# Varying a minibinder against tRNA(adenine(34)) deaminase

The target was tRNA(adenine(34)) deaminase from Bacillota.

Target sequence: MNDQEFMGYAIEEAKKAEALGEVPIGAIIVYQGDIIASAFNLREKLQTTSSHAEMLAIDKANETMGSWRLEDCTLYVTLEPCPMCAGAILQSRIARVVYGANDPKAGCAGRYLTY

Starting binder sequence: GLMFVVERRPDPNDPNKDMFILHIFRFRNGREEEFAISATKSEPDADVRRRFNRILARFSERERAPVRRAFFMRMFLVRPQ

Predicted complex (target, then binder):
Amino acid sequence: MNDQEFMGYAIEEAKKAEALGEVPIGAIIVYQGDIIASAFNLREKLQTTSSHAEMLAIDKANETMGSWRLEDCTLYVTLEPCPMCAGAILQSRIARVVYGANDPKAGCAGRYLTY
Amino acid sequence: GLMFVVERRPDPNDPNKDMFILHIFRFRNGREEEFAISATKSEPDADVRRRFNRILARFSERERAPVRRAFFMRMFLVRPQ
């Protein structure tokens, strides 16, 4: 499975956030070709500053791996990480991050990565 | 549309140090284009920026802001050693 296919799974997570009225951000973490964590934005539902898709995915991956280190993992996230999430990515030692940019002139297709 | 891959891997000239690689994938007209820039810690910043500026020139004005931010993102994902 390539990066575009994995990003498709992160986009499906983003749709779950959208269905709850959240900003439509989704994230997954992949280790050795397997999705080990999936999460979507829950900031409004949980009323916590840190409940971004990336933060929740990192926490779940830490739990699954039994380690704070995610050195051999790839994070897929549907939008550019904010400074908080970028800091968490650095601290978790994630070696590879894949993310998309919305094209503001692409209409609805620009909310998700367009191939 | 644009997809960015930011990765850190061992510097081939010093395995105790890291290098960063930015891949930029542009999808348009049914085609995929890839642009890549790598930097080791030993390279002068000016050389890396010159290579990046040549890549940046290949993008439209609308595309350049997210491409610049992706290049900046390397500062958050590659820790100096």

All structures and changes in binding were computed, and none was measured at the bench.

## The binder's strands and their neighbours

The first variant combined Phe27→Met, Ala70→Ile and Arg79→Leu. On the binder's second strand, Phe27 had packed against target Gln4 and Tyr115, while Ala70 and Arg79, in its second helix, only grazed the target. The predicted hold was far looser than that of the starting design, the current lead. The pose shifted and Met27 found no steady partner, so losing the ring may have contributed.

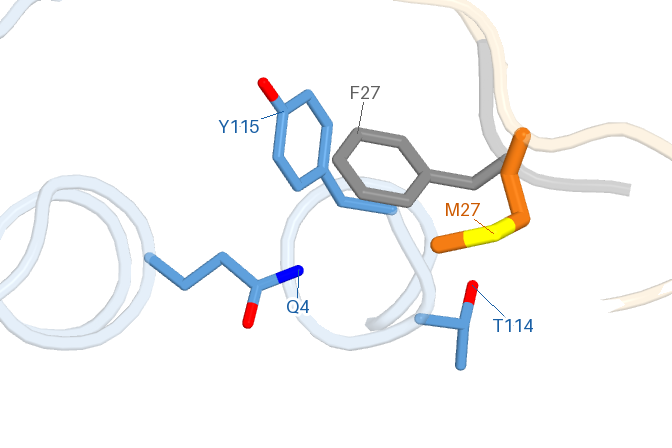
Phe27→Met near target Gln4 and Tyr115, with the old side chain gray, the new one orange and target residues blue. Dashes in these pictures mark polar contacts in a single prediction; the discussion ignores those that don't recur across predictions.

Next came Phe4→Arg with Phe76→Ile. First-strand Phe4 had packed on target Tyr99 and hydrogen-bonded to it backbone to backbone; helical Phe76 had rested on target Ala86. This variant was expected to bind far less tightly. Arg4 kept both interactions, but Ile76 lost its contact and the binder moved. Either ring could have mattered.

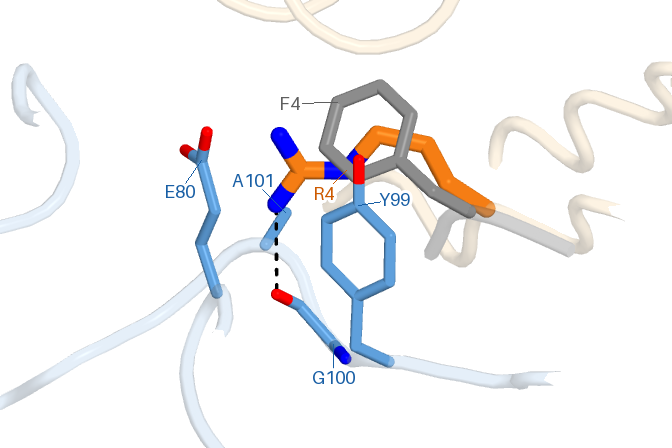
Phe4→Arg beside target Tyr99 and Ala101.

Phe4→Met, Val5→Phe and Phe27→Leu changed the side chains lying against target Tyr99, Arg96/Val98 and Gln4/Tyr115, respectively. Together they severely impaired predicted binding. The binder could not be placed reliably, leaving no contacts to interpret.

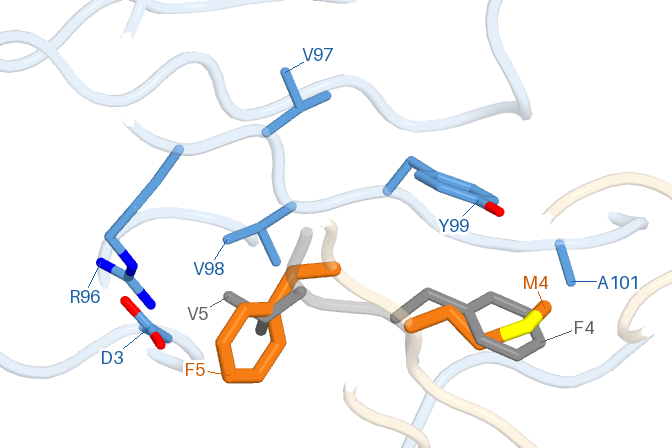
Phe4→Met and Val5→Phe with target Arg96, Val98 and Tyr99.

Phe4→Leu was assessed with Arg8→Lys and Arg79→Leu. At the first strand's far end, Arg8 had packed on target Ala95 and hydrogen-bonded to the backbone of target Arg93. The variant underperformed the current lead in prediction. Leu4 still met target Tyr99, but Lys8 kept only its backbone bond to Ala95, perhaps lacking arginine's reach.

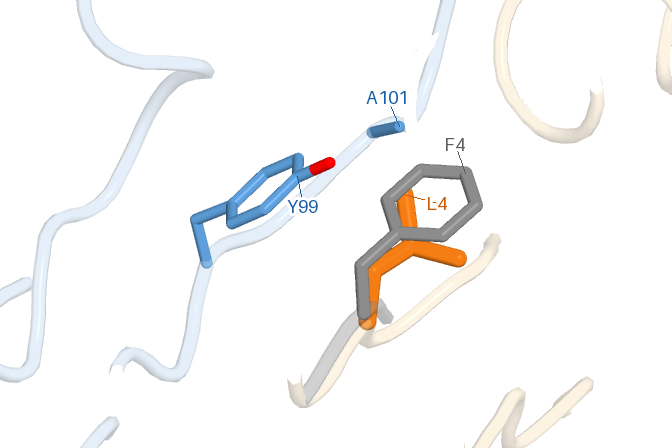
Phe4→Leu beside target Tyr99 and Ala101.

Leu2→Val and Val6→Lys altered residues paired through their backbones with target Ala101 and Val97. The modelled variant behaved as a weaker binder. Both bonds survived in a shifted pose, and each new side chain added packing, Lys6 on target Tyr99. A charge may be unwelcome beside this hydrophobic strand.

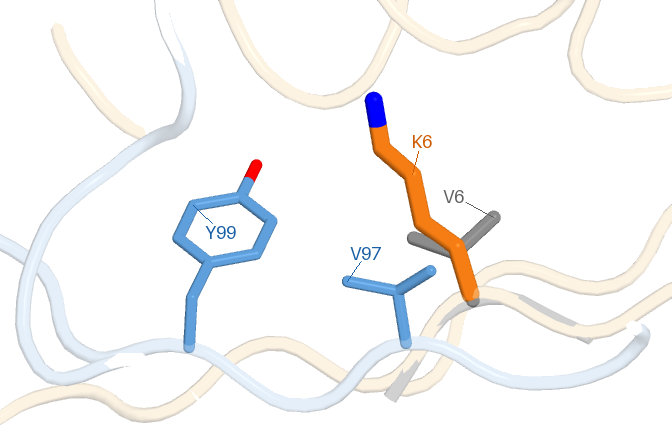
Val6→Lys near target Val97 and Tyr99.

Val6→Ile came with Pro44→Ser, in a loop clear of the target, and Arg62→Glu, where the helix had brushed target Asp103. Predicted binding improved, and this became the current lead. Ile6 kept the bond to target Val97, while binder Pro66, Met73 and Phe76 gained packing on target Ala101, Ala86 and Gly87. Isoleucine retains valine's strand-favoring β-branch and may have helped seat the helix, though its effect was not isolated.

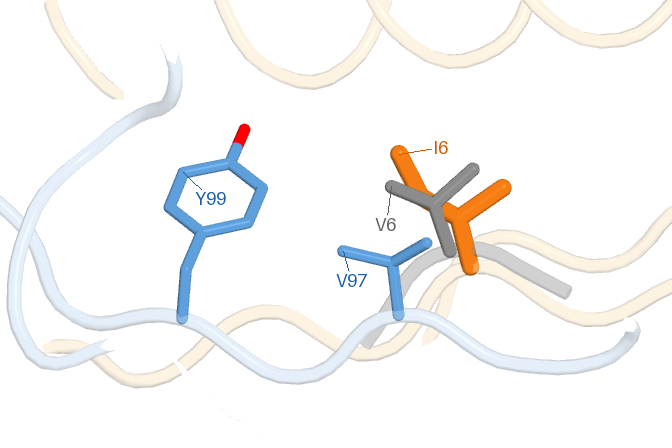
Val6→Ile near target Val97 and Tyr99.

## The helix where it meets target Glu80 and Tyr99

Ile6→Leu and Ala70→Lys changed the partner of target Val97 and a residue skimming target Tyr99. The computed grip was much looser. The pose shifted, Lys70's backbone bonded to target Glu80, and binder Glu7 lost its salt bridge to target Arg96. Lost β-branching or the new lysine could have been responsible.

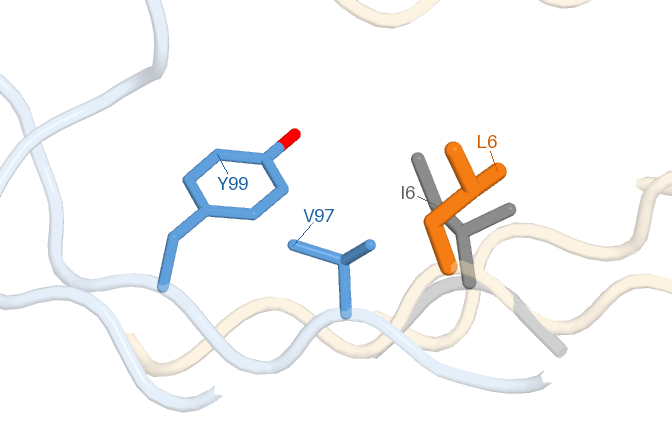
Ile6→Leu near target Val97 and Tyr99.

Ala70→Ser was paired with Arg79→Phe, at positions lightly touching target Tyr99 and Leu90. This variant was expected to bind much less tightly. Ser70 still grazed Tyr99, and Phe79 made no lasting contact. Those small differences hardly explain the drop, though serine is a poorer helix former than alanine.

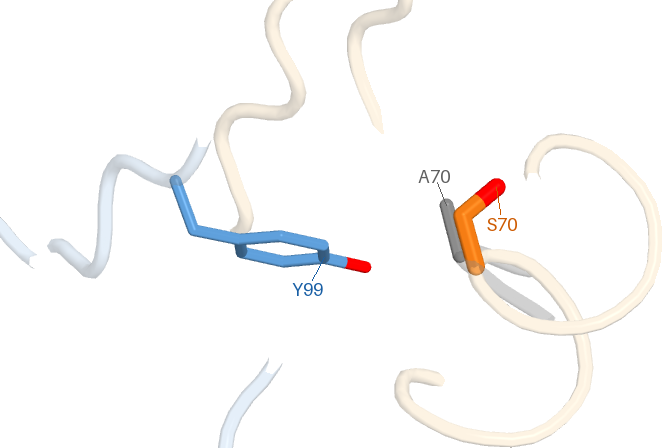
Ala70→Ser beside target Tyr99.

Glu32→Asp, Arg69→Leu and Ala70→Ile were introduced together. Third-strand Glu32 had hydrogen-bonded to target Gln4, and helical Arg69 had formed a salt bridge with target Glu80. The mutations sharply impaired predicted binding. Both polar links vanished and the pose moved. Leu69 still packed on Glu80 but could not offset its charge, a plausible cost.

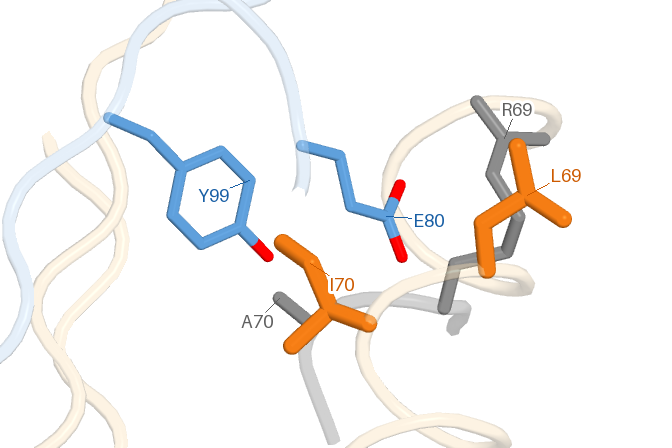
Arg69→Leu and Ala70→Ile near target Glu80 and Tyr99.

## The hydrophobic face shared by strand and helix

Arg8→Ala, Ala70→Leu and Leu77→Met were assessed next. Arg8 had bonded to the backbone of target Arg93, and helical Leu77 had packed on target Ile89 and Leu90. In prediction, the variant fell short of the current lead. Leu70 packed on target Tyr99 and Met77 turned to target Pro81 and Val97, apparently too little compensation for losing Arg8's side-chain bond and Leu77's contacts.

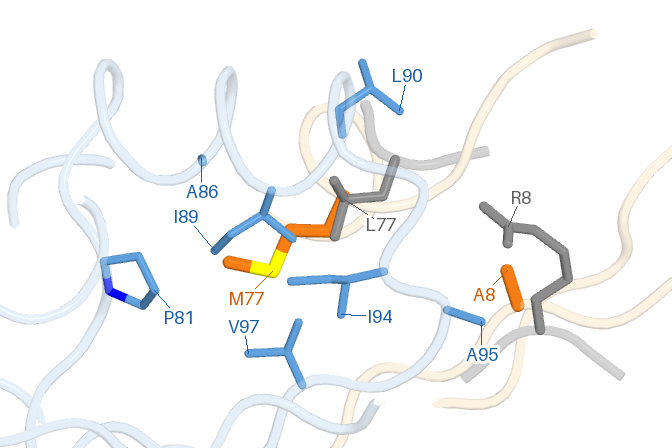
Leu77→Met and Arg8→Ala among target Pro81, Ile89, Leu90, Ala95 and Val97.

Leu2→Lys, Phe4→Trp and Leu77→Ile altered residues contacting target Ala101, Tyr99/Ala101 and Ile89/Leu90, respectively. The model described a badly compromised binder. Strand pairing held at both mutated strand positions, but Trp4 no longer packed on Ala101, and Ile77 exchanged Leu90 for target Val97. Shape seemed to matter more than hydrophobicity alone.

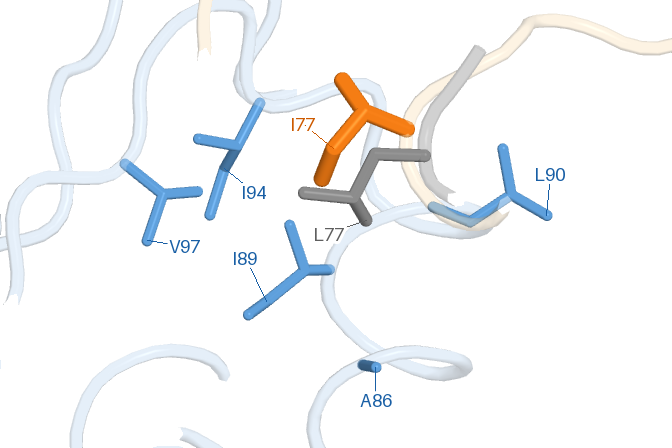
Leu77→Ile near target Ile89, Leu90 and Val97.

Leu2→Met and Phe4→Ser, at the start of the paired strand, accompanied Phe76→Leu, whose ring had covered target Ala86, Gly87 and Leu90. Predicted binding worsened greatly. Met2 lost the backbone bond to target Ala101, and Leu76 scarcely reached the target helix. As with isoleucine earlier, an aliphatic side chain seemed unable to span that surface.

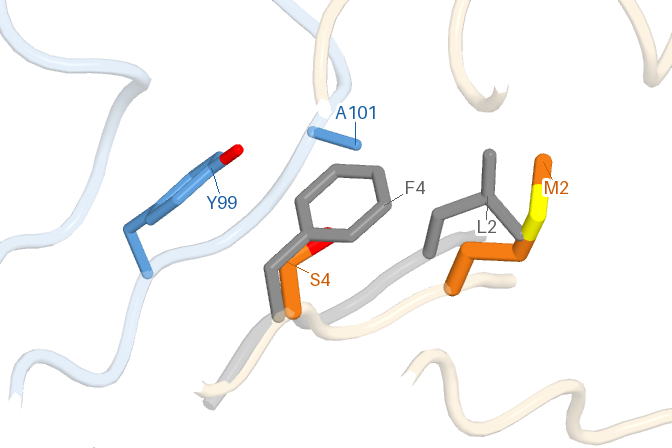
Phe4→Ser and Leu2→Met beside target Tyr99 and Ala101.

## The helix where it meets target Pro81 to Leu90

In Met73→Leu with Arg74→Met, the first position had packed on target Pro81 and Ala86, and the second had no steady contact. The predicted hold was about the same, and the current lead stayed. Leu73 kept Pro81 and traded Ala86 for target Tyr99, apparently a fair hydrophobic exchange.

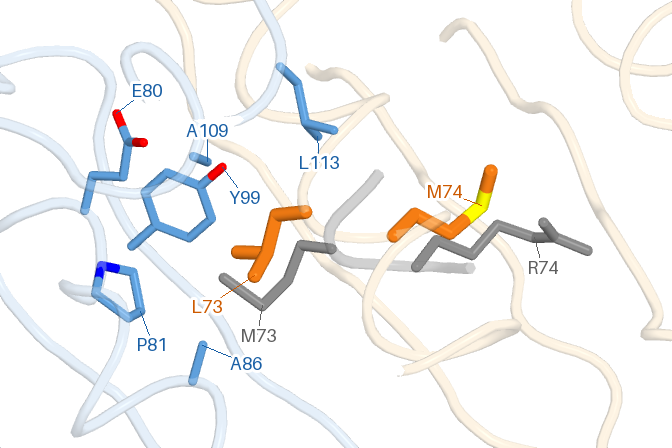
Met73→Leu and Arg74→Met near target Pro81, Ala86 and Tyr99.

Met73→Leu was then paired with Leu77→Phe, at the position facing target Ile89 and Leu90. This variant was expected to bind less tightly. Leu73 lay against target Glu80 and Tyr99, Phe77 met target Ile89 and Val97, and binder Phe76 left target Gly87. In this background, the larger ring may have unsettled the helix.

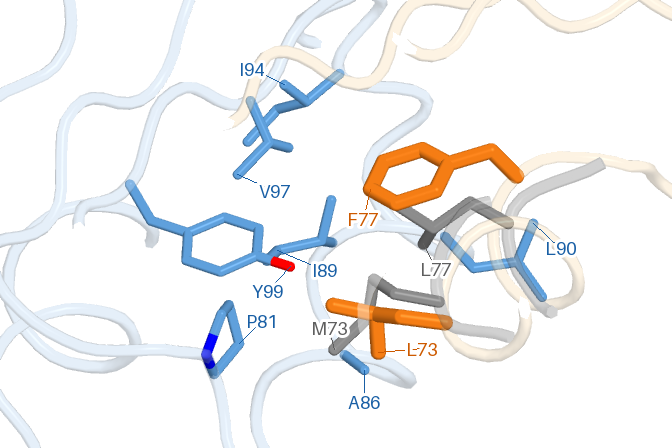
Leu77→Phe and Met73→Leu among target Ile89, Val97 and Tyr99.

Glu33→Asp, on the third strand, and Pro80→Asn, at the helix's end, changed residues without steady target contacts. They improved predicted binding and were carried forward. Asn80 just brushed target Leu90, and binder Arg8 gained a bond to that residue's backbone, while the Glu7 salt bridge and Glu32 hydrogen bond disappeared. The contacts offer no clear explanation, but removing proline may have relaxed the helix end.

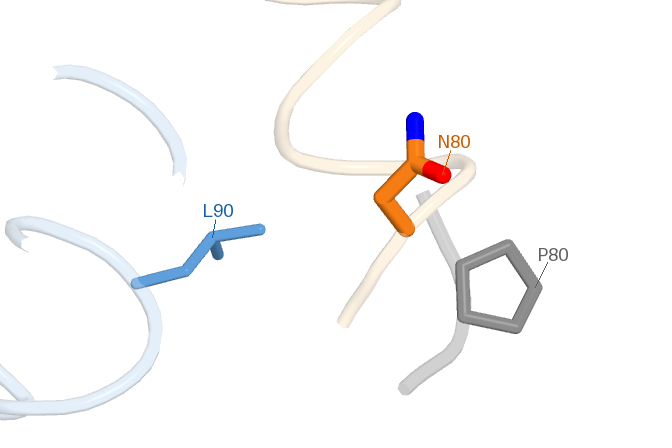
Pro80→Asn near target Leu90, with the old binder laid onto the new pose.

Phe71→Tyr, at a helix position clear of the target, was assessed with Met73→Leu and Leu77→Phe. Met73 had been touching target Pro81 and Ala86, and Leu77 target Ala86 and Leu90. In prediction, the variant outperformed the current lead and replaced it. Leu73 packed on target Pro81 and Tyr99, Phe77 spanned target Ala86, Ile89 and Leu90, and binder Phe76 regained target Gly87. Since Leu73 and Phe77 had fared worse before, their fit probably depended on Tyr71, the inherited Asp33 and Asn80, or both.

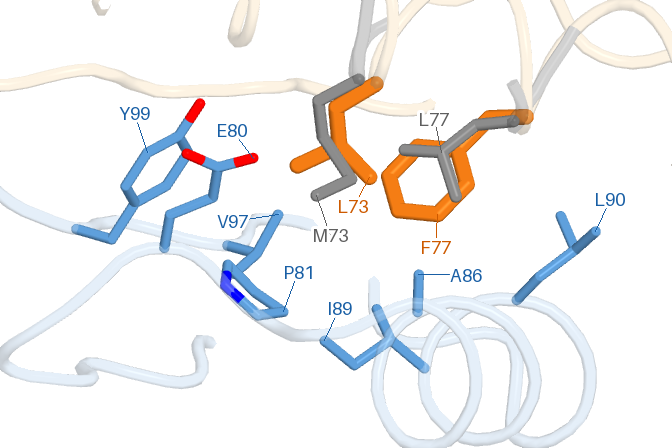
Met73→Leu and Leu77→Phe against target Pro81, Ala86, Ile89, Leu90 and Tyr99.

## What the target wants from a binder

That last variant was the best overall, with a confidently modelled interface and far better predicted binding than the start. It carried Val6→Ile, Glu33→Asp, Pro44→Ser, Arg62→Glu, Phe71→Tyr, Met73→Leu, Leu77→Phe and Pro80→Asn.

Final binder sequence: GLMFVIERRPDPNDPNKDMFILHIFRFRNGREDEFAISATKSESDADVRRRFNRILARFSEEERAPVRRAYFLRMFFVRNQ

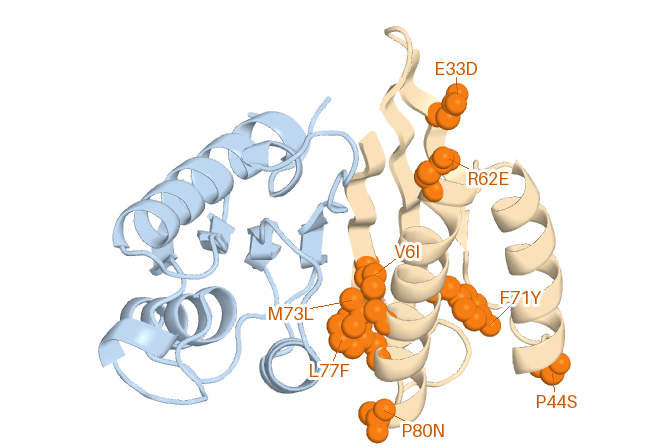
The final complex, with the target pale blue, the binder pale orange and side chains that differ from the start as orange spheres.

The predictions favor a binder strand whose positions 2, 4, 6 and 8 pair with the backbone of target Ala101, Tyr99, Val97 and Ala95. They favor leucine at 2, phenylalanine at 4, a β-branched hydrophobe at 6, and arginine at 8 to reach target backbone around Leu90 and Arg93. On the next strand, Phe27 covers target Gln4 and Tyr115.

In the binder's helix, they favor Arg69 opposite target Glu80, alanine at 70, and hydrophobic side chains at 73, 76 and 77 over target Pro81, Ala86, Gly87, Ile89 and Leu90. Position 76 appears to need its ring, whereas phenylalanine suited 77 only in the final context.

They argue against lysine or leucine at 6, and against replacing Leu2, Phe4, Arg8, Phe27, Arg69, Ala70, Phe76 or even the lightly engaged Arg79. Every variant doing so was predicted to bind worse, although each carried several mutations, so these remain inferences.